# Antibody variants against the exodeoxyribonuclease 7 small subunit

The target is the exodeoxyribonuclease 7 small subunit from Planococcaceae: MANEKQTFQTSINELEEIVQVLETGEVPLEDAIEMYKKGMKLSKFCHDQLTKAEEQLVSIMDDSGKEKPFEPTGEEGNKQ

The starting antibody Fv, numbered sequentially along each chain: VH: QVQLQESGPGLVKPSQTLSLTCSFSGFSNSGSVYRIGWIRQPSGKGLEWLAYINSKDNKAYNPSLKSRLTISKDTSKNQVSLKITSVTAADTAVYFCARLLTDTMMYWGQGTLVTVSS VL: DIQMTQSTSSLSASVGDRVTITCRASQRLNENVAWYQQKPGKAVKLLIYYGDILGSGVPSRFSGSGSGTDYTLTISSLQQEDFATYFCQQDFSLPLTFGQGTKLEIK

A model of the two together, with the target as the first chain:
């Protein structure tokens, strides 16, 4: 518990939970607004992480005709 | 309107157990994304997060105090309680409860002063 | 643990001034910073969460910014009611931790 960091996986899990609660339709308006605003920030973070991964994949694929070694990048889920 | 109110003993003797209750209203506690948590502030000092609990009974504690803290809820009364065992003068503080969206304290109670004194 | 540092403990300003309060994290964050206002005898009030989202009912003169390790709270035109102590908080990892506070005083 103590070392939980904001990662892609934790952001997706939080976003999924926010969406599930909003889909019930029984959330007070103020709570829904708070959750929606945070959900938008989480969604942007996740999108930025996927875009970075996509850019790395495209770079590797562009080099595939010239045969470069592939180095797995590993993901920490931190967008710093 | 979101309301949180702390209640506590005011004065506690060293080595005893400090018990606090947060009574809340004006919001739903459905879903695990919202939590009720406890924060304390010694006089003229900074804020220290202590613990939180969500509607599914998932809990987290500040590791520096974890062995002395117990958080619990009573859903039927809209209450969350915190116990701190073996108190010392270092536990003298204003204690706040708060409603968290994930890990952010969106709404705070007014706070209750607890003094640990022999 | 992530340490949050507010290097200025006290700041003097006049009504109408633009005020900037800074907070530095001991490691990089993903905009996981909130800002709080505390007045004596009052409940603490959320101002900004997740780096730059304005809290409900918070005046638009408050704004948050920053990235990595450096974060700021800005009050664009200081009002009489804004004299208070301001805390930053990281919610990037447990335990949740706060800066030591910056007290904003009347000049």
């Amino acid at each position: 518990m103590a070392n939980e960091k904001q990662t892609f996986q934790t952001s997706i899990n939080e976003l999924e939970e926010i969406v599930q609660v909003l889909e019930t339709g029984e959330v007070p308006l103020e709570d829904a607004i708070e959750m929606y605003k945070k959900g938008m920030k989480l969604s942007k973070f996740c999108h930025d992480q996927l875009t970075k991964a996509e850019e790395q994949l495209v770079s590797i694929m562009d080099d595939s005709g010239k045969e470069k070694p592939f180095e797995p990048t590993g993901e920490e889920g931190n967008k710093q | 309107q979101v309301q949180l109110q702390e209640s506590g003993p005011g004065l506690v003797k060293p080595s005893q157990t400090l018990s606090l209750t947060c009574s809340f209203s004006g919001f739903s506690n459905s879903g695990s994304v919202y939590r009720i948590g406890w924060i304390r502030q010694p006089s003229g000092k900074g804020l220290e997060w202590l613990a939180y609990i969500n509607s599914k009974d998932n809990k987290a504690y500040n590791p520096s105090l974890k062995s002395r803290l117990t958080i619990s809820k009573d859903t039927s009364k809209n209450q969350v309680s915190l116990k701190i065992t073996s108190v010392t003068a270092a536990d003298t503080a204003v204690y706040f409860c708060a409603r968290l969206l994930t890990d952010t304290m969106m709404y705070w109670g007014q706070g209750t002063l607890v003094t640990v004194s022999s | 643990d992530i340490q949050m540092t507010q290097s200025t403990s006290s700041l003097s300003a006049s009504v109408g001034d633009r005020v900037t309060i800074t907070c530095r994290a001991s490691q990089r964050l993903n905009e996981n910073v909130a800002w709080y206002q505390q007045k004596p005898g009052k409940a603490v009030k959320l101002l900004i969460y997740y780096g730059d989202i304005l809290g409900s009912g918070v005046p638009s003169r408050f704004s948050g910014s920053g990235s990595g390790t450096d974060y700021t709270l800005t009050i664009s035109s200081l009002q009489q009611e804004d004299f208070a102590t301001y805390f930053c908080q990281q919610d990037f990892s447990l335990p949740l931790t706060f800066g030591q506070g910056t007290k904003l005083e009347i000049k």

All structures and outcomes here are predicted rather than measured, and real binding may differ.

## Round 1

With VH S30→P + VH T102→S, predicted affinity rises. VH S30 has no lasting partner, whereas proline rests its nonpolar ring on target V21. At VH 102, a hydrogen bond to target K38 gives way to one with target E14, and the acidic VH D103 no longer crowds that glutamate. VL Y49 also gains a hydrogen bond to target E34 as VH Y107 loses one. Either mutation could be responsible, and both carry forward.

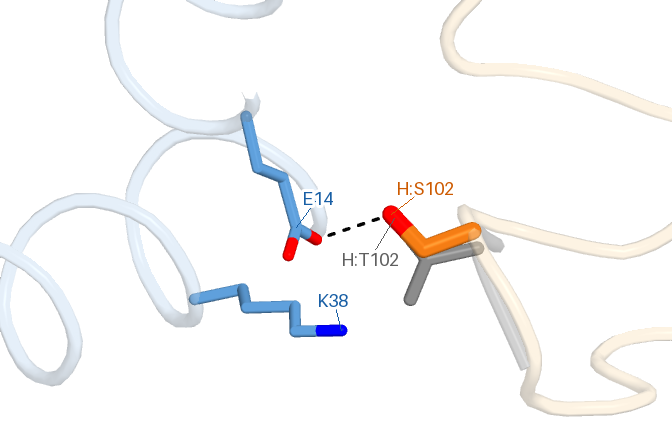
VH T102→S is shown near target E14 and K38, with the old side chain gray, the new one orange and target residues blue. In every panel, a dashed line is a polar contact in that particular model; a bond that most other predictions lack is treated as absent in the text.

## Round 2

VH P30→E + VL Y50→L is predicted to be severely damaging. In the running best, the proline meets target V21, while the tyrosine lies against target K38, K41 and L42 and hydrogen-bonds to target Q6. Leucine lacks both its broad ring and its hydroxyl. The variant cannot be placed reliably, so blaming either loss is only an inference.

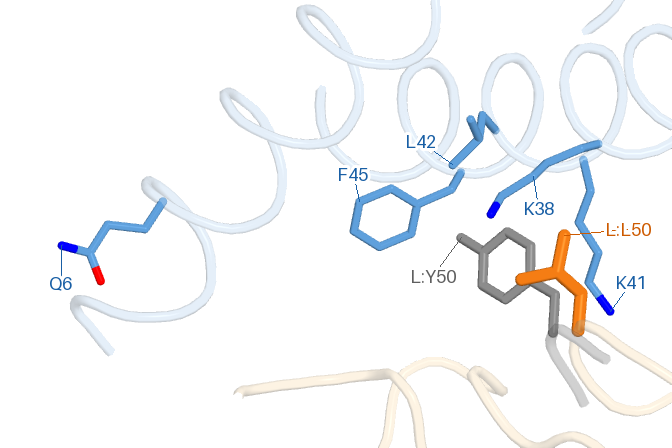
VL Y50→L is shown with target Q6, K38, K41, L42 and F45.

## Round 3

The modelled interface deteriorates with VL G51→D + VL I53→K. The antibody adopts a different pose, in which the aspartate finds no steady partner and VL 53 leaves target K37 and K41 for target E34. Isoleucine probably suits the hydrocarbon stems of those lysines, whereas another positive charge may be repelled.

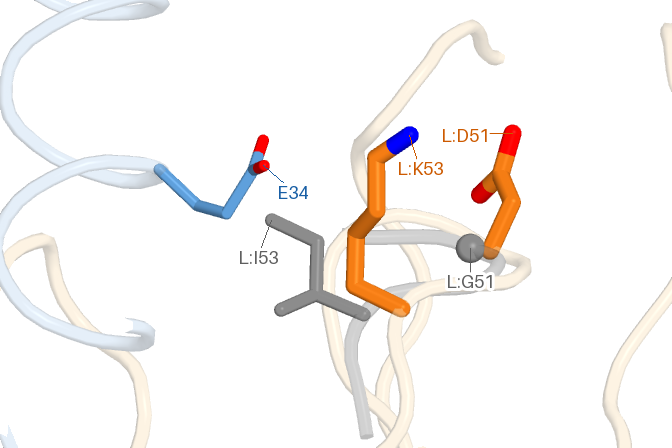
VL G51→D + VL I53→K is shown near target E34, with the old binder laid onto the new pose.

## Round 4

After VH V33→D + VL Y49→N, predicted affinity falls sharply. No dependable pose emerges. The valine lies against target E17, an awkward neighbor for an acid. The framework tyrosine hydrogen-bonds to both the backbone and side chain of target E34, which the shorter asparagine may fail to reach.

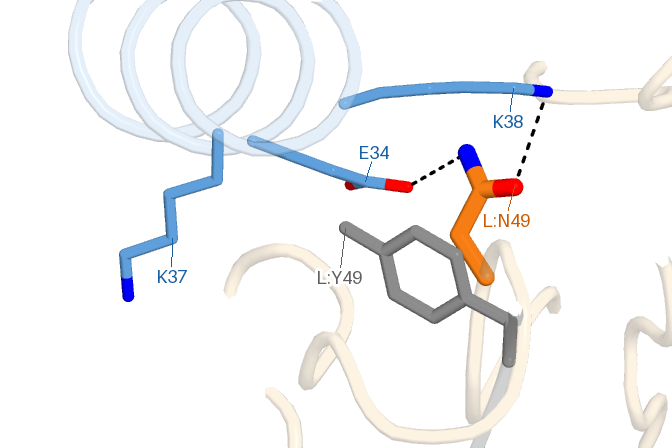
VL Y49→N appears beside target E34, K37 and K38.

## Round 5

VH P30→V + VH V33→N is computed to be strongly unfavorable. The original residues touch target V21 and E17 respectively, but the new arrangement is too uncertain to read. Losing proline may loosen the loop, and asparagine may be a poor substitute for valine's nonpolar surface.

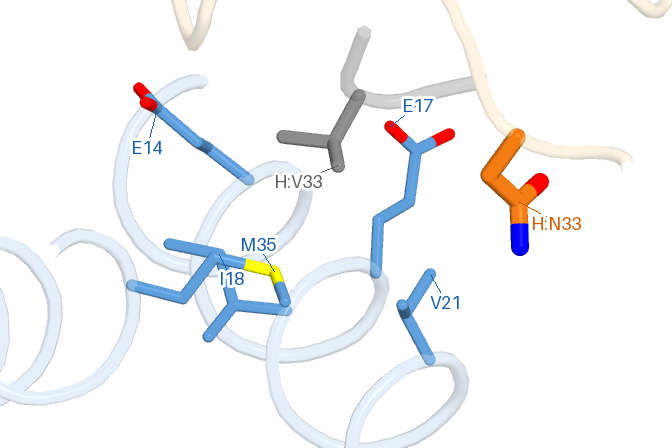
VH V33→N is shown among target E14, E17, I18, V21 and M35, with the variant laid onto the earlier design's pose.

## Round 6

Predicted affinity decreases greatly with VH Y34→A + VL L54→K, and the antibody's placement becomes uncertain. Alanine removes a ring that contacts target D31 and M35, possibly leaving a gap. VL L54 bonds to target K37 through the backbone, which lysine could also do, but it would bring like charges together.

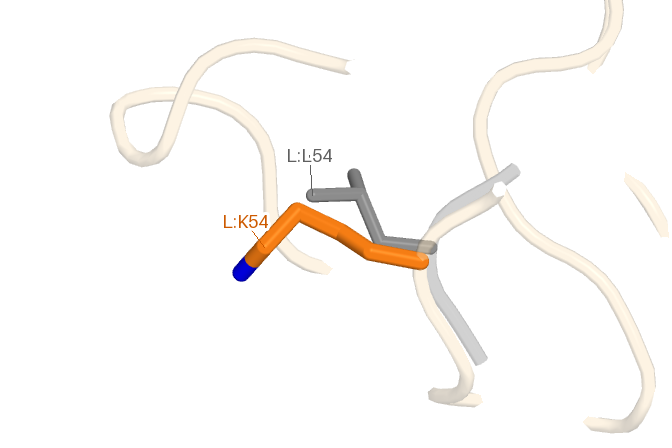
VL L54→K is shown with no target residue close enough to draw.

## Round 7

VH Y34→W + VL G55→K is predicted to be tolerated, with no clear change. Tryptophan gives up the tyrosine's contacts, and lysine, like glycine, only grazes target E34 and K37. As the pose shifts, VH P30 and VH S32 lose contacts with target V21 and E17. Gains elsewhere may compensate, including a hydrogen bond from VL S56 to target E34. The round 1 design remains the running best.

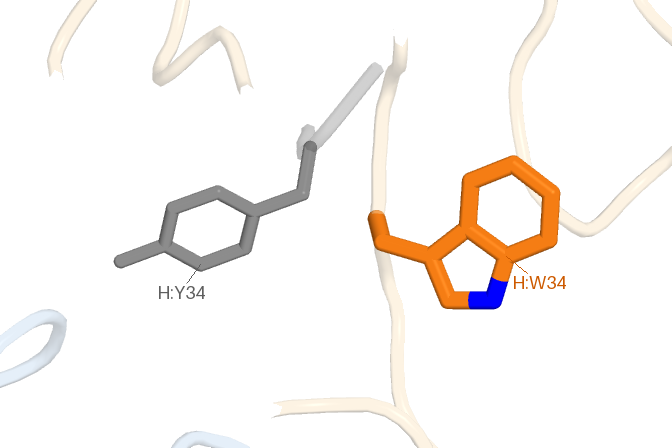
VH Y34→W is shown with the old binder laid onto the new pose and no target residue near enough to draw.

## Round 8

With VL Y50→W + VL L54→W, predicted affinity falls. VL W50 stays against target K38 and K41 but loses target L42 and the hydrogen bond to target Q6. Backbone hydrogen bonds from VL 54 to target K37 and from VL S56 to target E34 also disappear. The bulkier rings seem to keep this loop from seating closely along the helix.

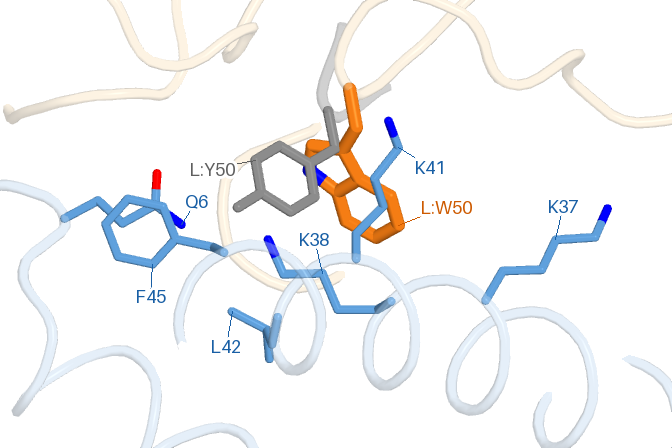
VL Y50→W is drawn with target Q6, K37, K38, K41, L42 and F45.

## Round 9

The pair VH Y34→H + VL F92→M is computed to be unfavorable. Histidine retains target M35 but lets go of target D31. Methionine preserves the backbone hydrogen bond to target Q6, yet loses the ring's packing against target K5 and Q6. A backbone bond can thus survive while side-chain contacts vanish, though which mutation costs more is unresolved.

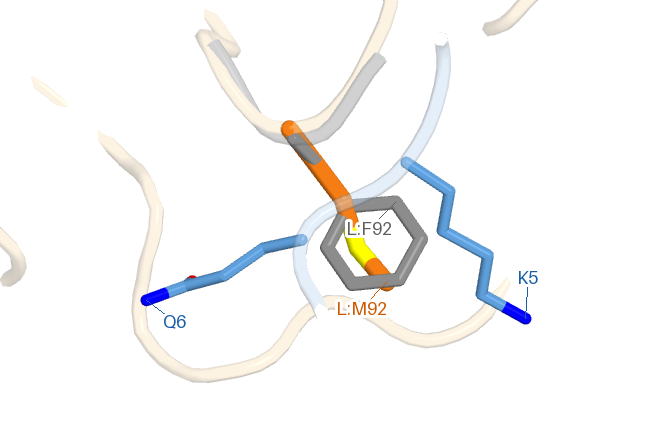
VL F92→M appears next to target K5 and Q6.

## Round 10

The modelled interface deteriorates badly under VH S102→D + VL G51→R, leaving no trustworthy pose. Charge repulsion is plausible at both sites. Aspartate replaces a serine that hydrogen-bonds to the acidic target E14, and arginine replaces a glycine that brushes the basic target K41.

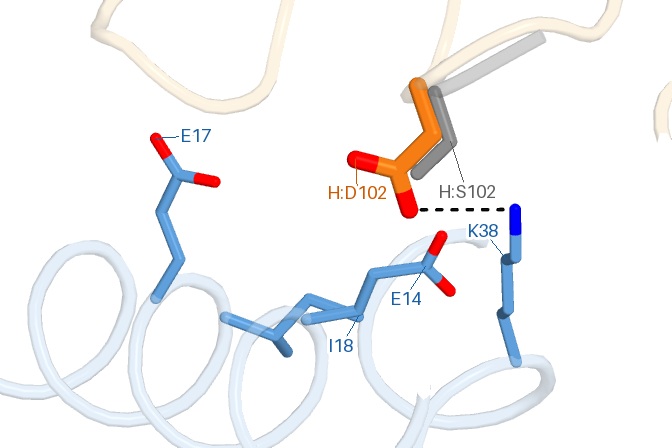
VH S102→D is shown with target E14, E17, I18 and K38.

## Round 11

For VH R99→K + VL Y50→W, predicted affinity decreases steeply, and the complex cannot be modelled with confidence. Arginine forms a salt bridge with target D31; lysine keeps the charge but has less reach and a different hydrogen-bonding geometry. VL W50 also features in the round 8 decline, making it a suspect, although it is never tested alone.

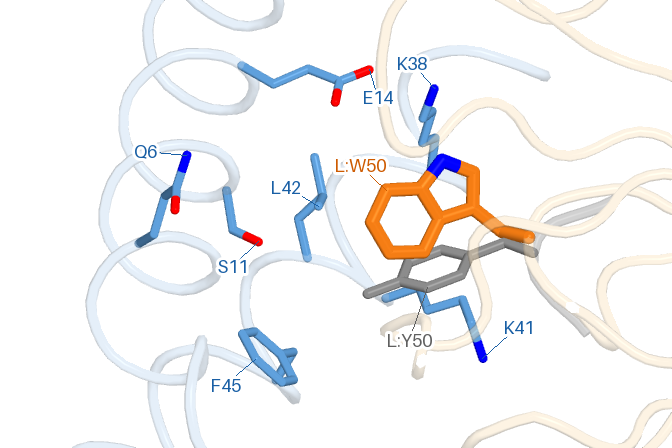
VL Y50→W is shown amid target Q6, S11, E14, K38, K41, L42 and F45.

## Round 12

VH N29→F + VH Y34→I is predicted to be advantageous. Isoleucine drops the tyrosine's contacts with target D31 but keeps target M35, a good nonpolar match. Neither residue at VH 29 steadily touches the target, so any effect there is presumably indirect, perhaps through loop shape. In the shifted pose, VH S28 hydrogen-bonds to the backbone of target E26 and VL N30 meets target T7, while VH P30 leaves target V21. Both mutations join the running best.

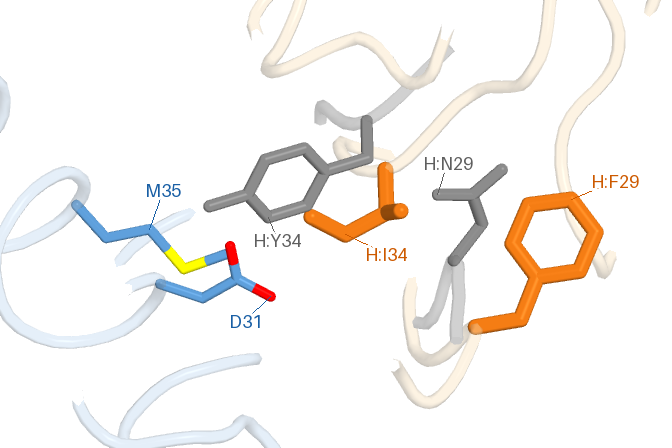
VH N29→F + VH Y34→I is drawn with target D31 and M35.

## Round 13

Predicted affinity is essentially unchanged by VH S28→N + VH R99→H. Asparagine preserves the hydrogen bond to the backbone of target E26. Histidine only skims target D31, suggesting that the arginine's salt bridge is dispensable in this setting. Neither mutation is kept.

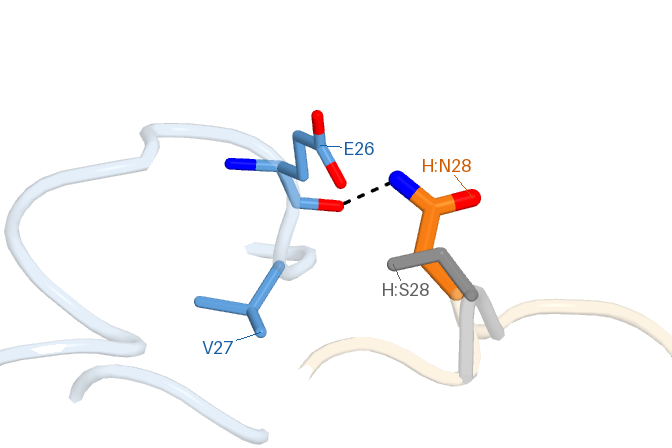
VH S28→N appears beside target E26 and V27.

## Round 14

The modelled interface improves with VH S28→K + VL G55→K. VH 28 trades its hydrogen bond for packing against target E26. VL 55 still makes only glancing contact with target E34 and K37, but neighboring VL S56 gains a hydrogen bond to target K37. Positive charge may suit the nearby acids, although neither lysine forms a salt bridge. Both carry forward into the running best.

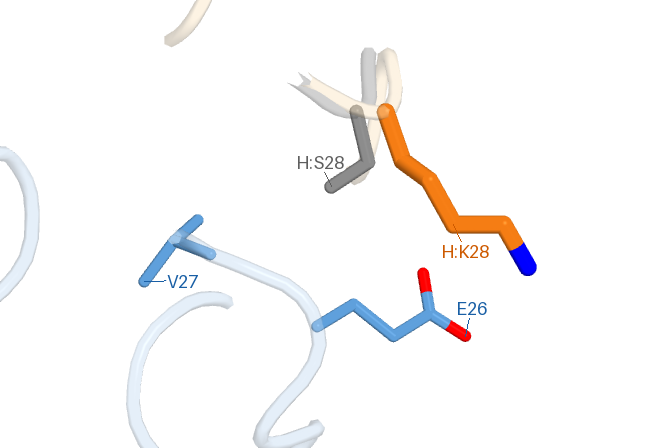
VH S28→K appears beside target E26 and V27.

## Round 15

VH M106→K + VH Y107→H is predicted to be highly damaging. Lysine keeps methionine's contact with target E34 and adds a salt bridge, while histidine loses the tyrosine's hydrogen bond to target D31. The pose shifts, pairing VL K55 with target E30 but costing VH I34, VH S102 and VL N30 their packing against target M35, E14 and T7 respectively. The new salt bridges apparently cannot repay the lost fit.

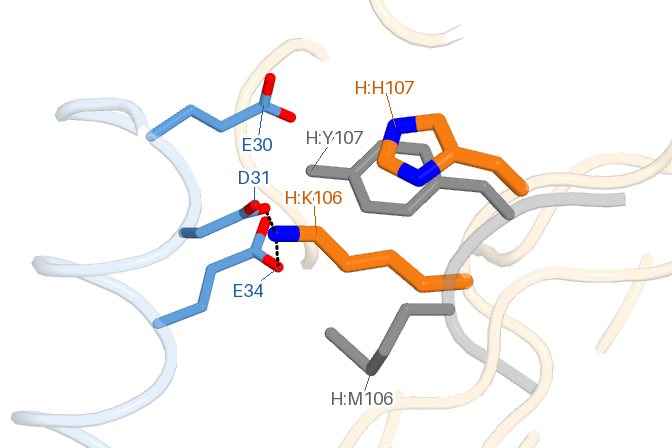
VH M106→K + VH Y107→H is shown with target E30, D31 and E34.

## Round 16

With VL I53→W + VL S56→R, predicted affinity falls a long way. Isoleucine spans target K37, K38 and K41, whereas tryptophan meets target K37 and M40. Arginine forfeits serine's hydrogen bonds to target E34 and K37 and scarcely reaches target E30. The antibody shifts, and VH Y107 loses its bond to target D31. These larger side chains probably fit poorly against the helix.

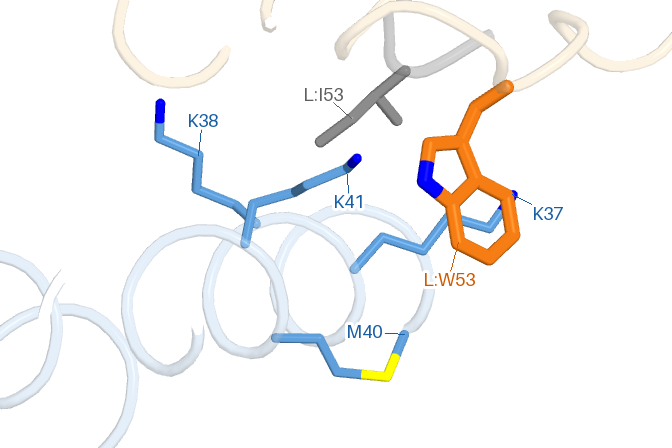
VL I53→W is drawn with target K37, K38, M40 and K41.

## Round 17

VH R99→N + VL I53→Y is computed to be very unfavorable, and no reliable arrangement is found. Asparagine cannot form the salt bridge to target D31, and tyrosine puts a large ring where isoleucine nestles among the target's lysines. Rounds 13 and 16 point toward VL 53 as the larger problem, without isolating it.

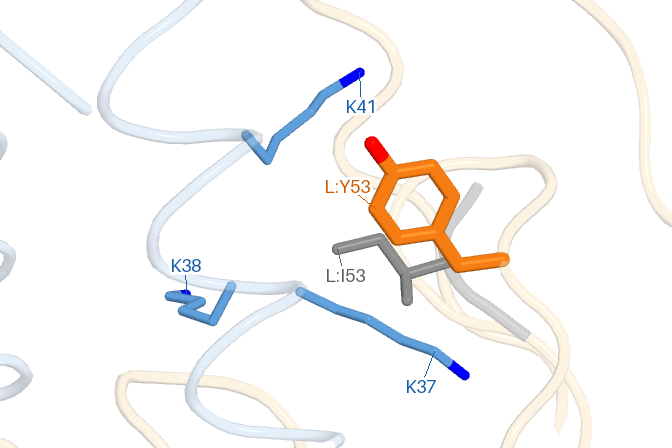
VL I53→Y is shown with target K37, K38 and K41.

## The overall best design

The round 14 design ranks highest, with predicted affinity far above the start and a confidently modelled interface. It carries VH S28→K + VH N29→F + VH S30→P + VH Y34→I + VH T102→S + VL G55→K.

Its sequence is: VH: QVQLQESGPGLVKPSQTLSLTCSFSGFKFPGSVIRIGWIRQPSGKGLEWLAYINSKDNKAYNPSLKSRLTISKDTSKNQVSLKITSVTAADTAVYFCARLLSDTMMYWGQGTLVTVSS VL: DIQMTQSTSSLSASVGDRVTITCRASQRLNENVAWYQQKPGKAVKLLIYYGDILKSGVPSRFSGSGSGTDYTLTISSLQQEDFATYFCQQDFSLPLTFGQGTKLEIK

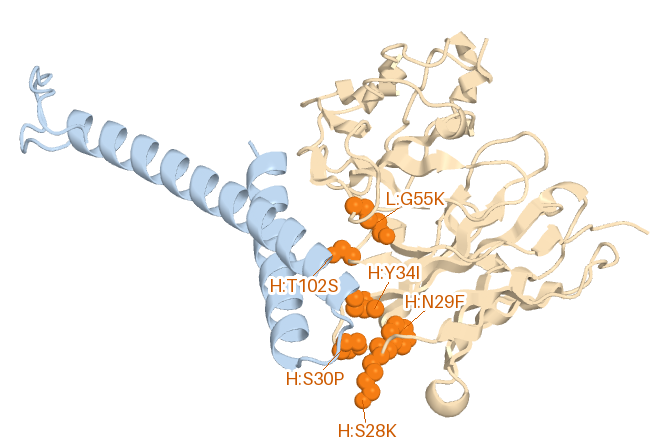
The whole final complex is shown with the target pale blue, the binder pale orange and side chains that differ from the start as orange spheres.

## What this target wants from a binder

The predictions favor a close fit along the target helix bearing E34, K37, K38 and K41. On VL, that means tyrosines at 49 and 50 for packing and hydrogen bonding, a compact nonpolar isoleucine at 53, and a small polar serine at 56. The acids VL E31 and VL D52 pair with target K41.

On VH, the predictions favor nonpolar I34 and L101 against target M35, M106 against target E34, and V33 against target E17. Small hydroxyl side chains at VH 32 and 102 bond to target E17 and E14, and VH F27 and K28 cover target P28 and E26. VH Y107 and R99 hold target D31, although histidine at VH 99 is tolerated in one pairing.

The predictions disfavor bulky or charged residues at VL 53, replacing the tyrosines at VL 49 and 50, polar residues at VH 33, an acid facing target E14, and salt bridges gained at the expense of packing. Because every round changes two residues, each preference is an inference from paired mutations.